The binder covered a patch of strands and flanking loops on a bacterial rubredoxin. This surface offered two phenylalanines and other nonpolar side chains, mixed with asparagines, threonines and a few charged residues.

The target sequence was: MDRYQCRCQYVYDPVKGDATQGIAPMTPFADLPDSWVCPLCGLSKNFFVKEVGKPTSEQGHPTIKVTVKCFTTLRKAETCDMGEGTEHQLFEGATIHDLVEKLDIPMEAVMIVFVNNTEVDFQTVLKNGDRVALSPKTGGM

The starting minibinder, 63 residues long, was: SLLEGLSYEEYQIFLDMMNYMMDEANEKYKKGEFKNKKEYEEYFEEQYKKFMKFFKRFLKARQ

Computed backbone of the complex, before any changes:
């Protein structure tokens, strides 16, 4: 049975399966349901490539680290401050939407999102080392 | 002026925006990303003008 690698470098190992999505050991990649996604980044099977011929160290799905600052009323102790910022680990391919959900901040509480001093939308894909800031709506919350 | 009529909460947003913007400029300066002081000052002015537009839009959206 062949191993398949996600664009994010996660390797599906058919010997191990994927317990997080109920995939038993000894399940070939071709037998994975079309609804199955990379357990690390959430990409579909279409983004996997057959791993051929070279043993490498086993590699999980790549993660990124971003630094987040929350303005004024969005500040949360230990998860999103405004001082030095708070580092968060996300899977490669994560968006601002994914980050805001991880921070347990309501989307409607955020008015402006900055990445590296540039305003972006919630669908923007984050990269390793990104500097994120969340600016609130005021007066409503 | 724009800053004179701000509520406390609006002023705090302004300060947080400016501090966030300045952090990047300072980091770039420390990493030697600018050829000289003039290049740094031009970058800083560009970022400041950009963030003033963001802040003005923030103020309009609250009305």
């Amino acid at each position: 049975m062949d191993r398949y690698q996600c664009r994010c470098q996660y390797v599906y190992d058919p010997v191990k399966g994927d317990a997080t999505q109920g995939i038993a050991p000894m399940t070939p990649f071709a037998d994975l349901p079309d609804s199955w996604v990379c357990p690390l980044c959430g990409l579909s099977k279409n983004f996997f490539v057959k791993e051929v011929g070279k043993p490498t160290s086993e590699q999980g799905h790549p993660t990124i680290k971003v630094t987040v600052k929350c303005f004024t009323t969005l500040r949360k102790a230990e998860t999103c401050d405004m001082g030095e910022g708070t580092e968060h680990q996300l899977f490669e391919g994560a968006t601002i939407h994914d980050l805001v959900e991880k921070l347990d901040i309501p989307m409607e509480a955020v008015m402006i999102v900055f990445v590296n001093n540039t305003e972006v939308d919630f669908q923007t894909v984050l990269k390793n080392g990104d500097r994120v800031a969340l600016s609130p709506k005021t007066g409503g919350m | 002026s724009l800053l004179e009529g701000l509520s406390y909460e609006e002023y705090q947003i302004f300060l947080d925006m400016m501090n966030y913007m300045m952090d990047e400029a300072n980091e770039k300066y420390k990493k030697g990303e600018f050829k000289n002081k003039k290049e740094y000052e031009e970058y800083f002015e560009e970022q400041y003008k950009k963030f003033m537009k963001f802040f003005k839009r923030f103020l309009k959206a609250r009305q």

The binder's first helix lay against target F71, T72 and R131, and its second against target M111 and E119. Both reached target F114 and N117.

All structures and binding effects here were computed, and however plausible, none was measured. Each candidate carried mutations in the best binder so far, which we will call the reference.

## Candidate 1: Y20F, D23E, K50A

Binder Y20 lay against target F71 and F114 and hydrogen-bonded to the backbone of N116, N117 and R131. Binder D23 paired with target K69, and binder K50 bonded to the backbone of target N117.

With Y20F, D23E and K50A together, predicted affinity hardly moved, and the reference stayed. F20 kept the aromatic packing without the hydroxyl's bonds, A50 lost contact, and E23 reached both target K69 and R131. The extra salt bridge may have offset the losses.

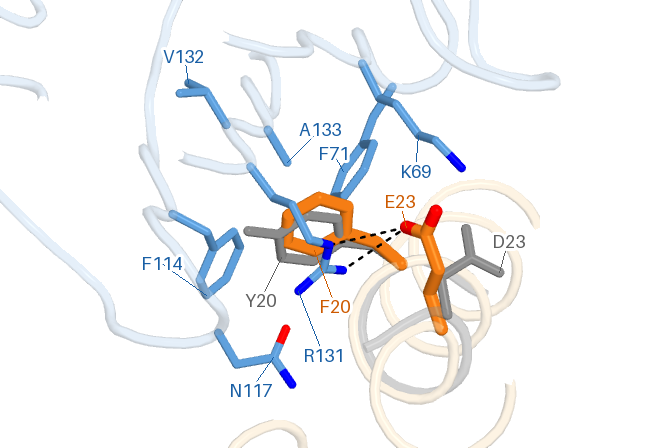
Y20F and D23E near target K69, F71 and R131, with old side chains gray, new ones orange and target residues blue. Each close-up shows one of several predicted models, with close polar atoms joined by dashes; the description keeps to bonds found in a majority of the models.

## Candidate 2: Y20W, E27R, F51Y

Y20W enlarged that same tyrosine, while E27R reversed a first-helix charge that had no lasting target contact. F51Y added a hydroxyl to a second-helix ring resting on target F114 and N117.

Predicted affinity rose, and all three mutations entered the reference. W20 spread across target K69, F71, F114 and R131 through A133, and Y51 hydrogen-bonded to target N117. R27 touched target R131 despite their like charges, while binder E24 gained a salt bridge to that arginine. Broader packing and new polar bonds probably helped, though this comparison could not divide the credit.

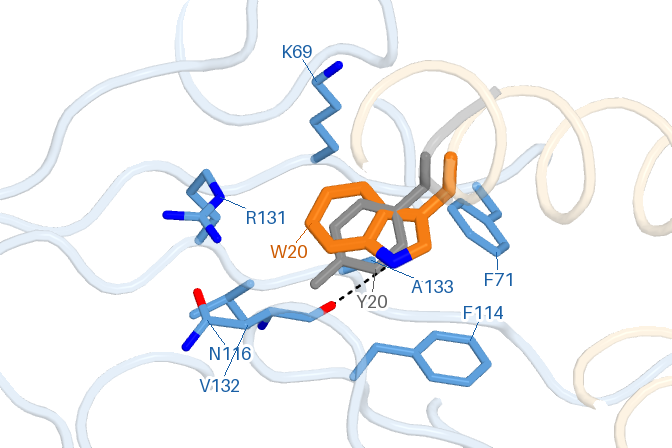
Y20W beside target K69, F71, F114 and R131.

## Candidate 3: I13L

I13L moved the branch point of a first-helix side chain that touched target T72 and P136.

This candidate scored above the reference and replaced it. L13 kept both contacts and added target F71. Branching farther from the backbone apparently let leucine reach the aromatic ring.

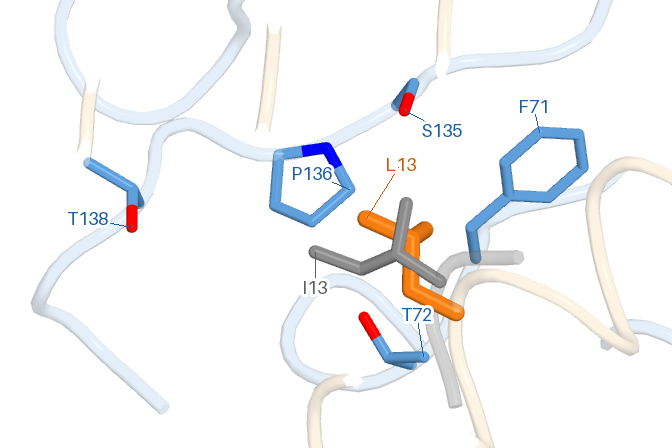
I13L among target F71, T72 and P136.

## Candidate 4: S7A

S7A removed a hydroxyl from a binder loop residue with no stable hold on the target.

Predicted affinity was essentially unchanged, so serine stayed. Alanine made no lasting contact either, as one might expect outside the interface.

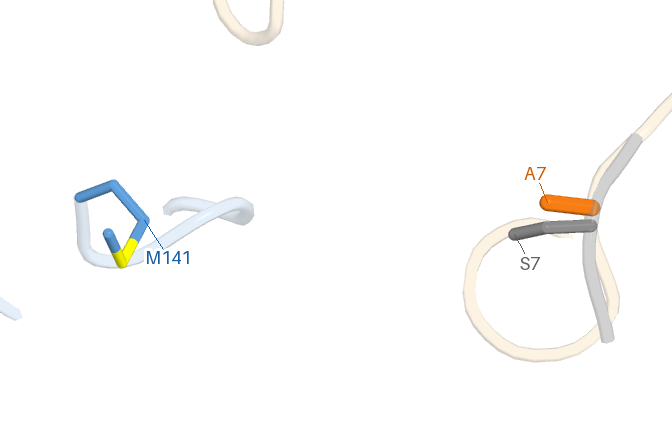
S7A shown with target M141.

## Candidate 5: L13R, D16N, F54H

L13R put a charge where leucine met target F71, T72 and P136. D16N neutralized the binder's salt-bridge partner for target R75, and F54H changed a second-helix ring lying on target F114 and E119.

Predicted affinity fell sharply, and the set was dropped. No reliable binding arrangement emerged. A charge amid nonpolar groups or a lost salt bridge could have been responsible, but neither was tested alone.

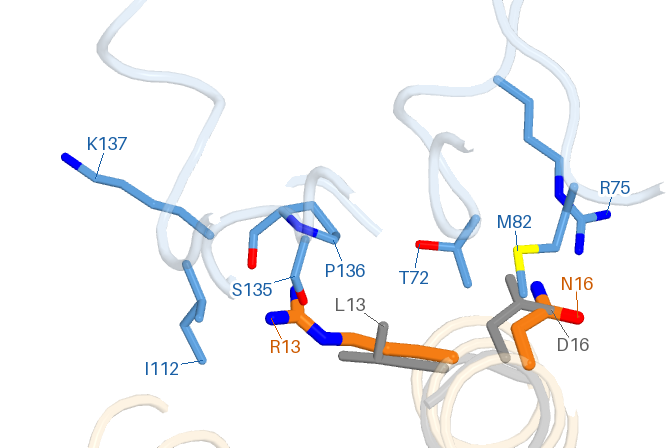
D16N and L13R overlaid on the reference pose, near target T72, R75 and P136.

## Candidate 6: R62L

Near the end of the second helix, R62L replaced an arginine that leaned against target T138.

The candidate scored below the reference, so arginine remained. Leucine still touched target T138, and the contacts did not explain the decline.

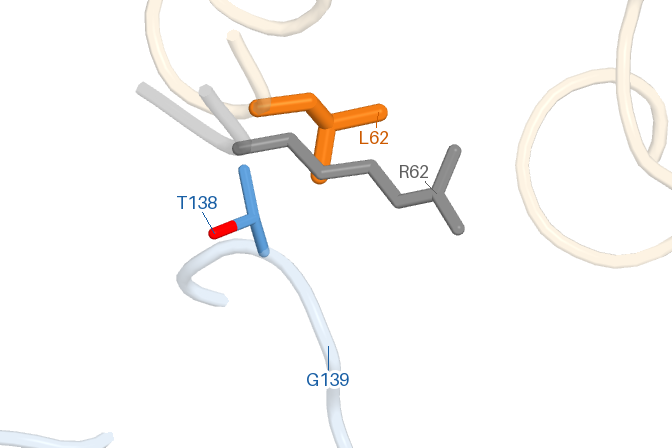
R62L next to target T138 and G139.

## Candidate 7: F58S

F58S exchanged a large second-helix ring, in contact with target M111, K137 and T138, for a small polar group.

The result was about level with the reference, which was retained. S58 gave up the packing but formed a backbone hydrogen bond with target T138, and binder W20 picked up target N116. Either these compensated, or the ring had contributed little.

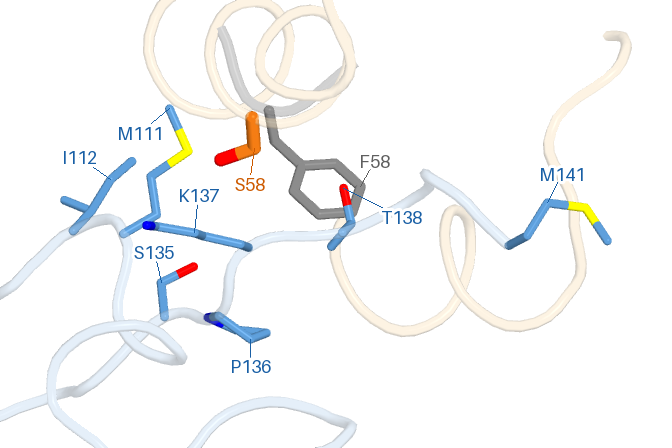
F58S with target M111, K137 and T138.

## Candidate 8: L13M

L13M put a longer, unbranched side chain in place of the leucine touching target F71, T72 and P136.

A steep fall in predicted affinity followed, and leucine stayed. The binder could not be placed with confidence. Since methionine is also nonpolar, shape or flexibility presumably mattered here.

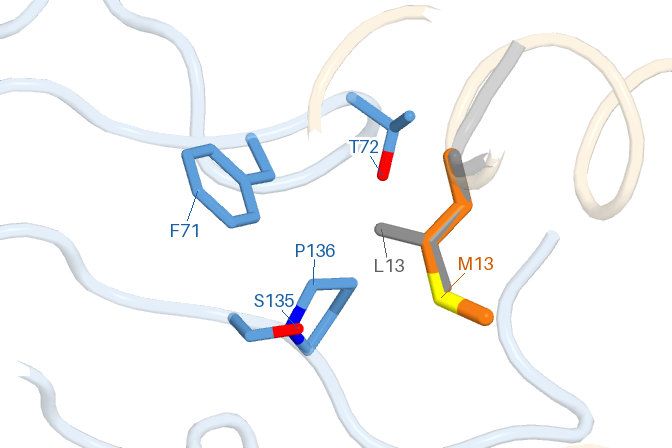
L13M overlaid on the reference pose, by target F71, T72 and P136.

## Candidate 9: E24R

E24R reversed the charge of a first-helix glutamate that touched target N117 and formed a salt bridge with target R131.

It scored far below the reference and was discarded. Its binding position was uncertain, but repulsion was a plausible cause: the mutation removed a negative partner for target R131 and added a positive charge close to binder R27.

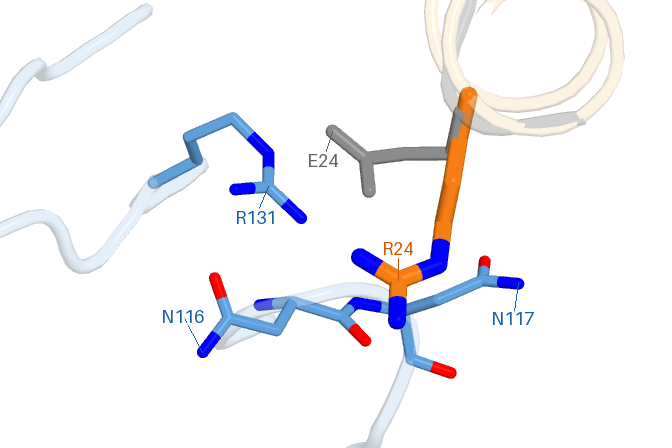
E24R overlaid on the reference pose, near target N117 and R131.

## Candidate 10: Y51E

Binder Y51 rested on target F114 and N117 and hydrogen-bonded to the latter. Y51E substituted a shorter, charged side chain.

Predicted affinity dropped a long way, leaving the reference in place. No dependable complex was modelled. Glutamate can accept hydrogen bonds, but it probably could not replace the ring's packing or the hydroxyl's reach.

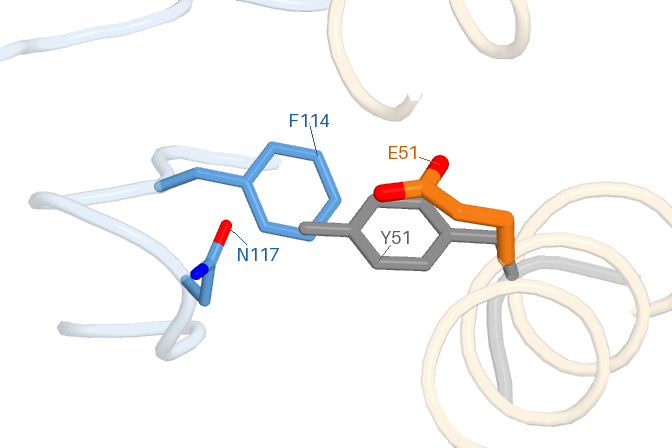
Y51E beside target F114 and N117.

## Candidate 11: E9S

Early in the first helix, E9S shortened a glutamate that only grazed target T72.

The two designs scored about the same, and the mutation was not kept. Serine had no persistent contact, suggesting that this position contributed little.

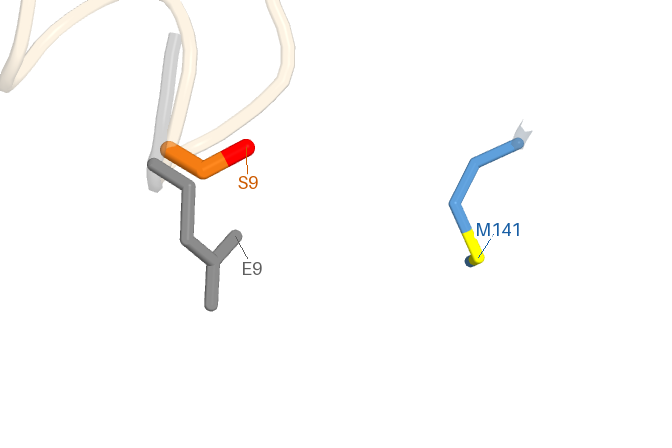
E9S shown with target M141.

## Candidate 12: Y51F

Y51F restored the starting residue, removing only the hydroxyl from the tyrosine that touched target F114 and bonded to target N117.

Predicted affinity fell heavily, so tyrosine stayed. F51 still touched both residues, but the hydrogen bond was gone. Binder L13 also lost target P136, and binder W20 lost target F114. One hydroxyl thus seemed to help seat the wider interface.

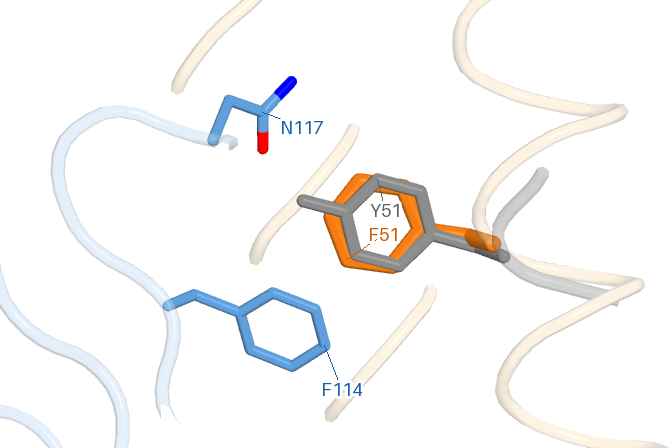
Y51F next to target F114 and N117.

## Candidate 13: Q12E, Y29W, F54Y

On the first helix, Q12E altered a residue that brushed target T72, and Y29W one without stable target contact. F54Y added a hydroxyl to the ring on target F114 and E119.

The combination scored below the reference and was set aside. All three positions kept much the same contacts, leaving the cause unclear.

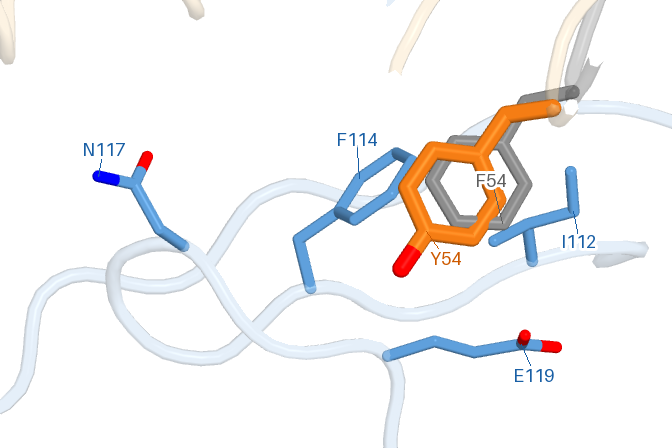
F54Y among target I112, F114 and E119.

## Candidate 14: L13F

L13F introduced an aromatic ring where leucine met target F71, T72 and P136.

Predicted affinity fell, and leucine was retained. F13 kept those partners and added target S135, while binder F58 lost target K137. The bulkier ring may have fitted less comfortably, even though it touched more of the target.

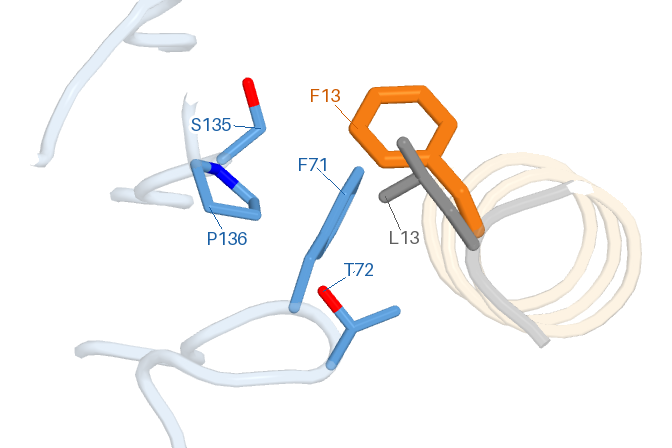
L13F with target F71, T72, S135 and P136.

## Candidate 15: D16F, R27D, F54W

D16F replaced the aspartate that paired with target R75 and bonded to the backbone of target T72. R27D reversed a charge beside target R131, and F54W enlarged the ring on target F114 and E119.

This candidate landed far below the reference and went no further. It had no trustworthy bound structure. Losing the aspartate's polar bonds was one possible cause, inseparable from the other changes.

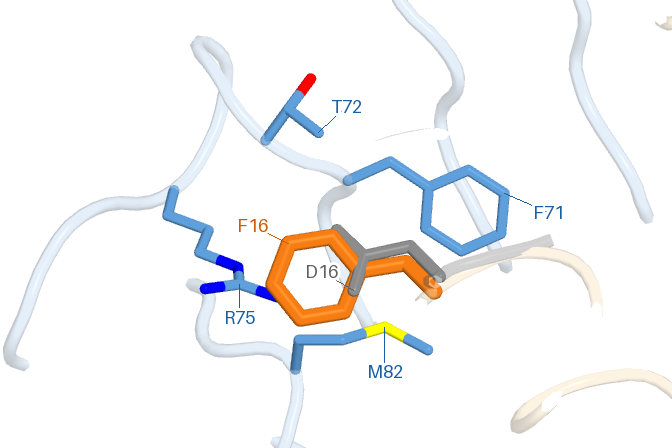
D16F overlaid on the reference pose, near target F71, T72, R75 and M82.

## Candidate 16: D16T, W20I, A61H

D16T removed the charge facing target R75, and W20I shrank the side chain spanning target F71, F114 and their neighbours. A61H enlarged a second-helix residue touching target M111.

The fall in predicted affinity was large, and none of these was kept. The binder's placement was unresolved. Giving up a salt bridge and a broad aromatic surface together was probably costly, though histidine could also have contributed.

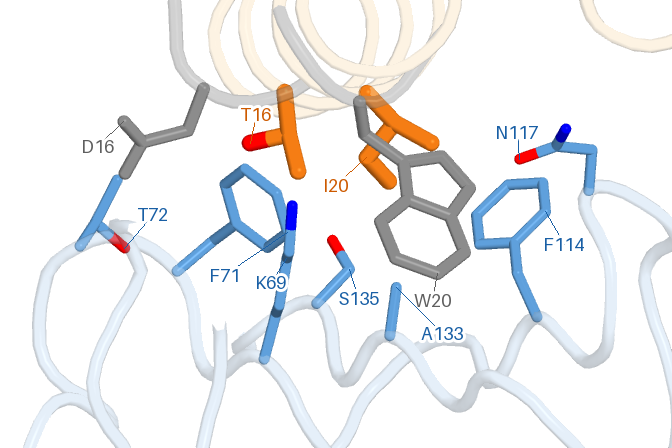
W20I and D16T near target K69, F71, T72 and F114.

## Candidate 17: E24D, R27K, F58L

E24D and R27K preserved the charges of two binder residues touching target R131. F58L trimmed the side chain against target M111, K137 and T138.

Together they lowered predicted affinity, and the reference held. D24 kept the salt bridge and gained a hydrogen bond to target N117, but neither it nor K27 packed against target R131. L58 touched target M111 and I112. Looser packing around the target's arginine might explain the result, although no mutation was isolated.

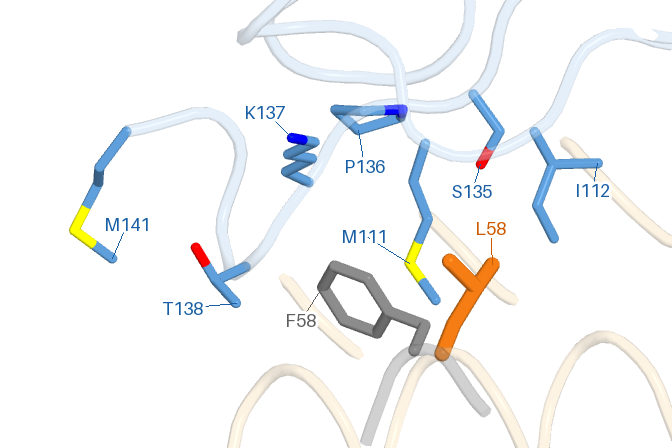
F58L among target M111, I112, K137 and T138.

## Candidate 18: F54Y

F54Y now came alone, at the binder ring lying on target F114 and E119.

Predicted affinity rose, making this the new reference. Y54 kept both partners and also reached target I112, so slightly longer reach may have improved the packing. This suggested that the decline in candidate 13 had involved Q12E, Y29W or both.

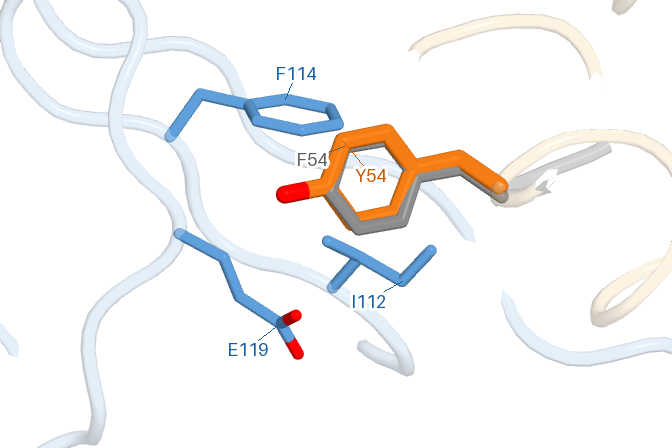
F54Y beside target I112, F114 and E119.

## Candidate 19: L13I

L13I returned the starting isoleucine to the position where leucine touched target F71, T72 and P136.

It scored far below the reference and was not adopted. I13 lost target F71 and the binder shifted. Binder Q47 and Y51 lost their hydrogen bonds to target N117, and binder Y54 left target I112. Side-chain shape on one helix apparently influenced how the other sat.

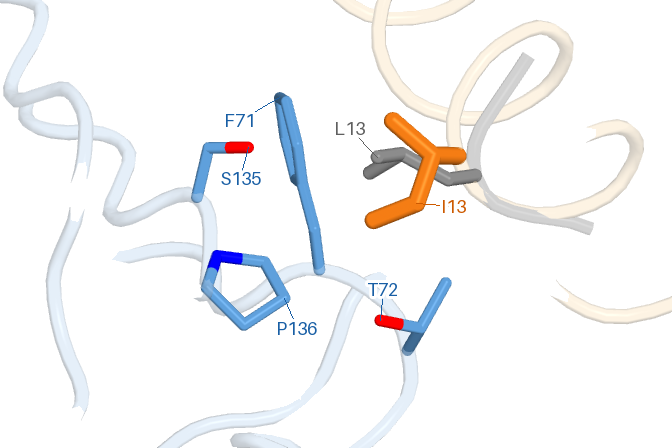
L13I near target F71, T72 and P136.

## What the predictions favored

The best design overall was candidate 18: SLLEGLSYEEYQLFLDMMNWMMDEANRKYKKGEFKNKKEYEEYFEEQYKKYMKYFKRFLKARQ

It carried I13L, Y20W, E27R, F51Y and F54Y. Its predicted affinity stood far above that of the starting binder, and its interface was modelled with confidence.

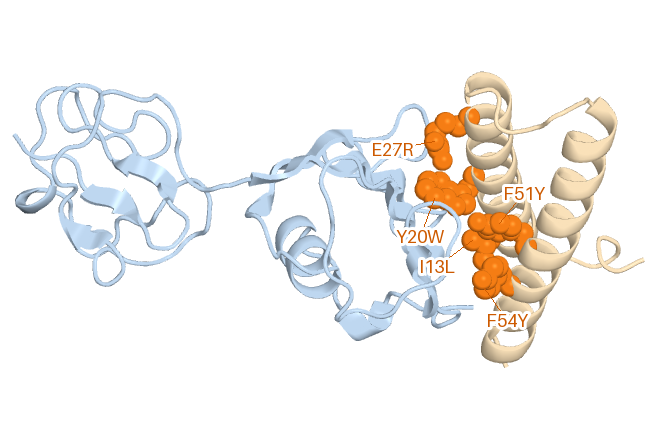
The whole final complex, with the target pale blue, the binder pale orange and side chains that differ from the start as orange spheres.

So what did this target want? On the binder's first helix, the predictions favored leucine at 13, against target F71, T72 and P136, and an acidic residue at 24, paired with target R131. The best design also had a broad tryptophan at 20 across target F71 and F114, and aspartates at 16 and 23 facing target R75 and K69, although those positions were never changed alone.

On the second helix, the predictions favored tyrosine at 51, with its hydroxyl bonded to target N117, and tyrosine at 54, across target I112, F114 and E119. They also preferred arginine to leucine at 62. Binder positions 7, 9 and 58 each tolerated a smaller side chain.

The predictions argued against isoleucine, methionine or phenylalanine at binder position 13, a positive charge at 24, and losing the hydroxyl at 51. Every combination that replaced binder D16 also fared badly. Above all, they favored closely fitted nonpolar side chains on target F71 and F114, held beside polar partners for target N117 and R131.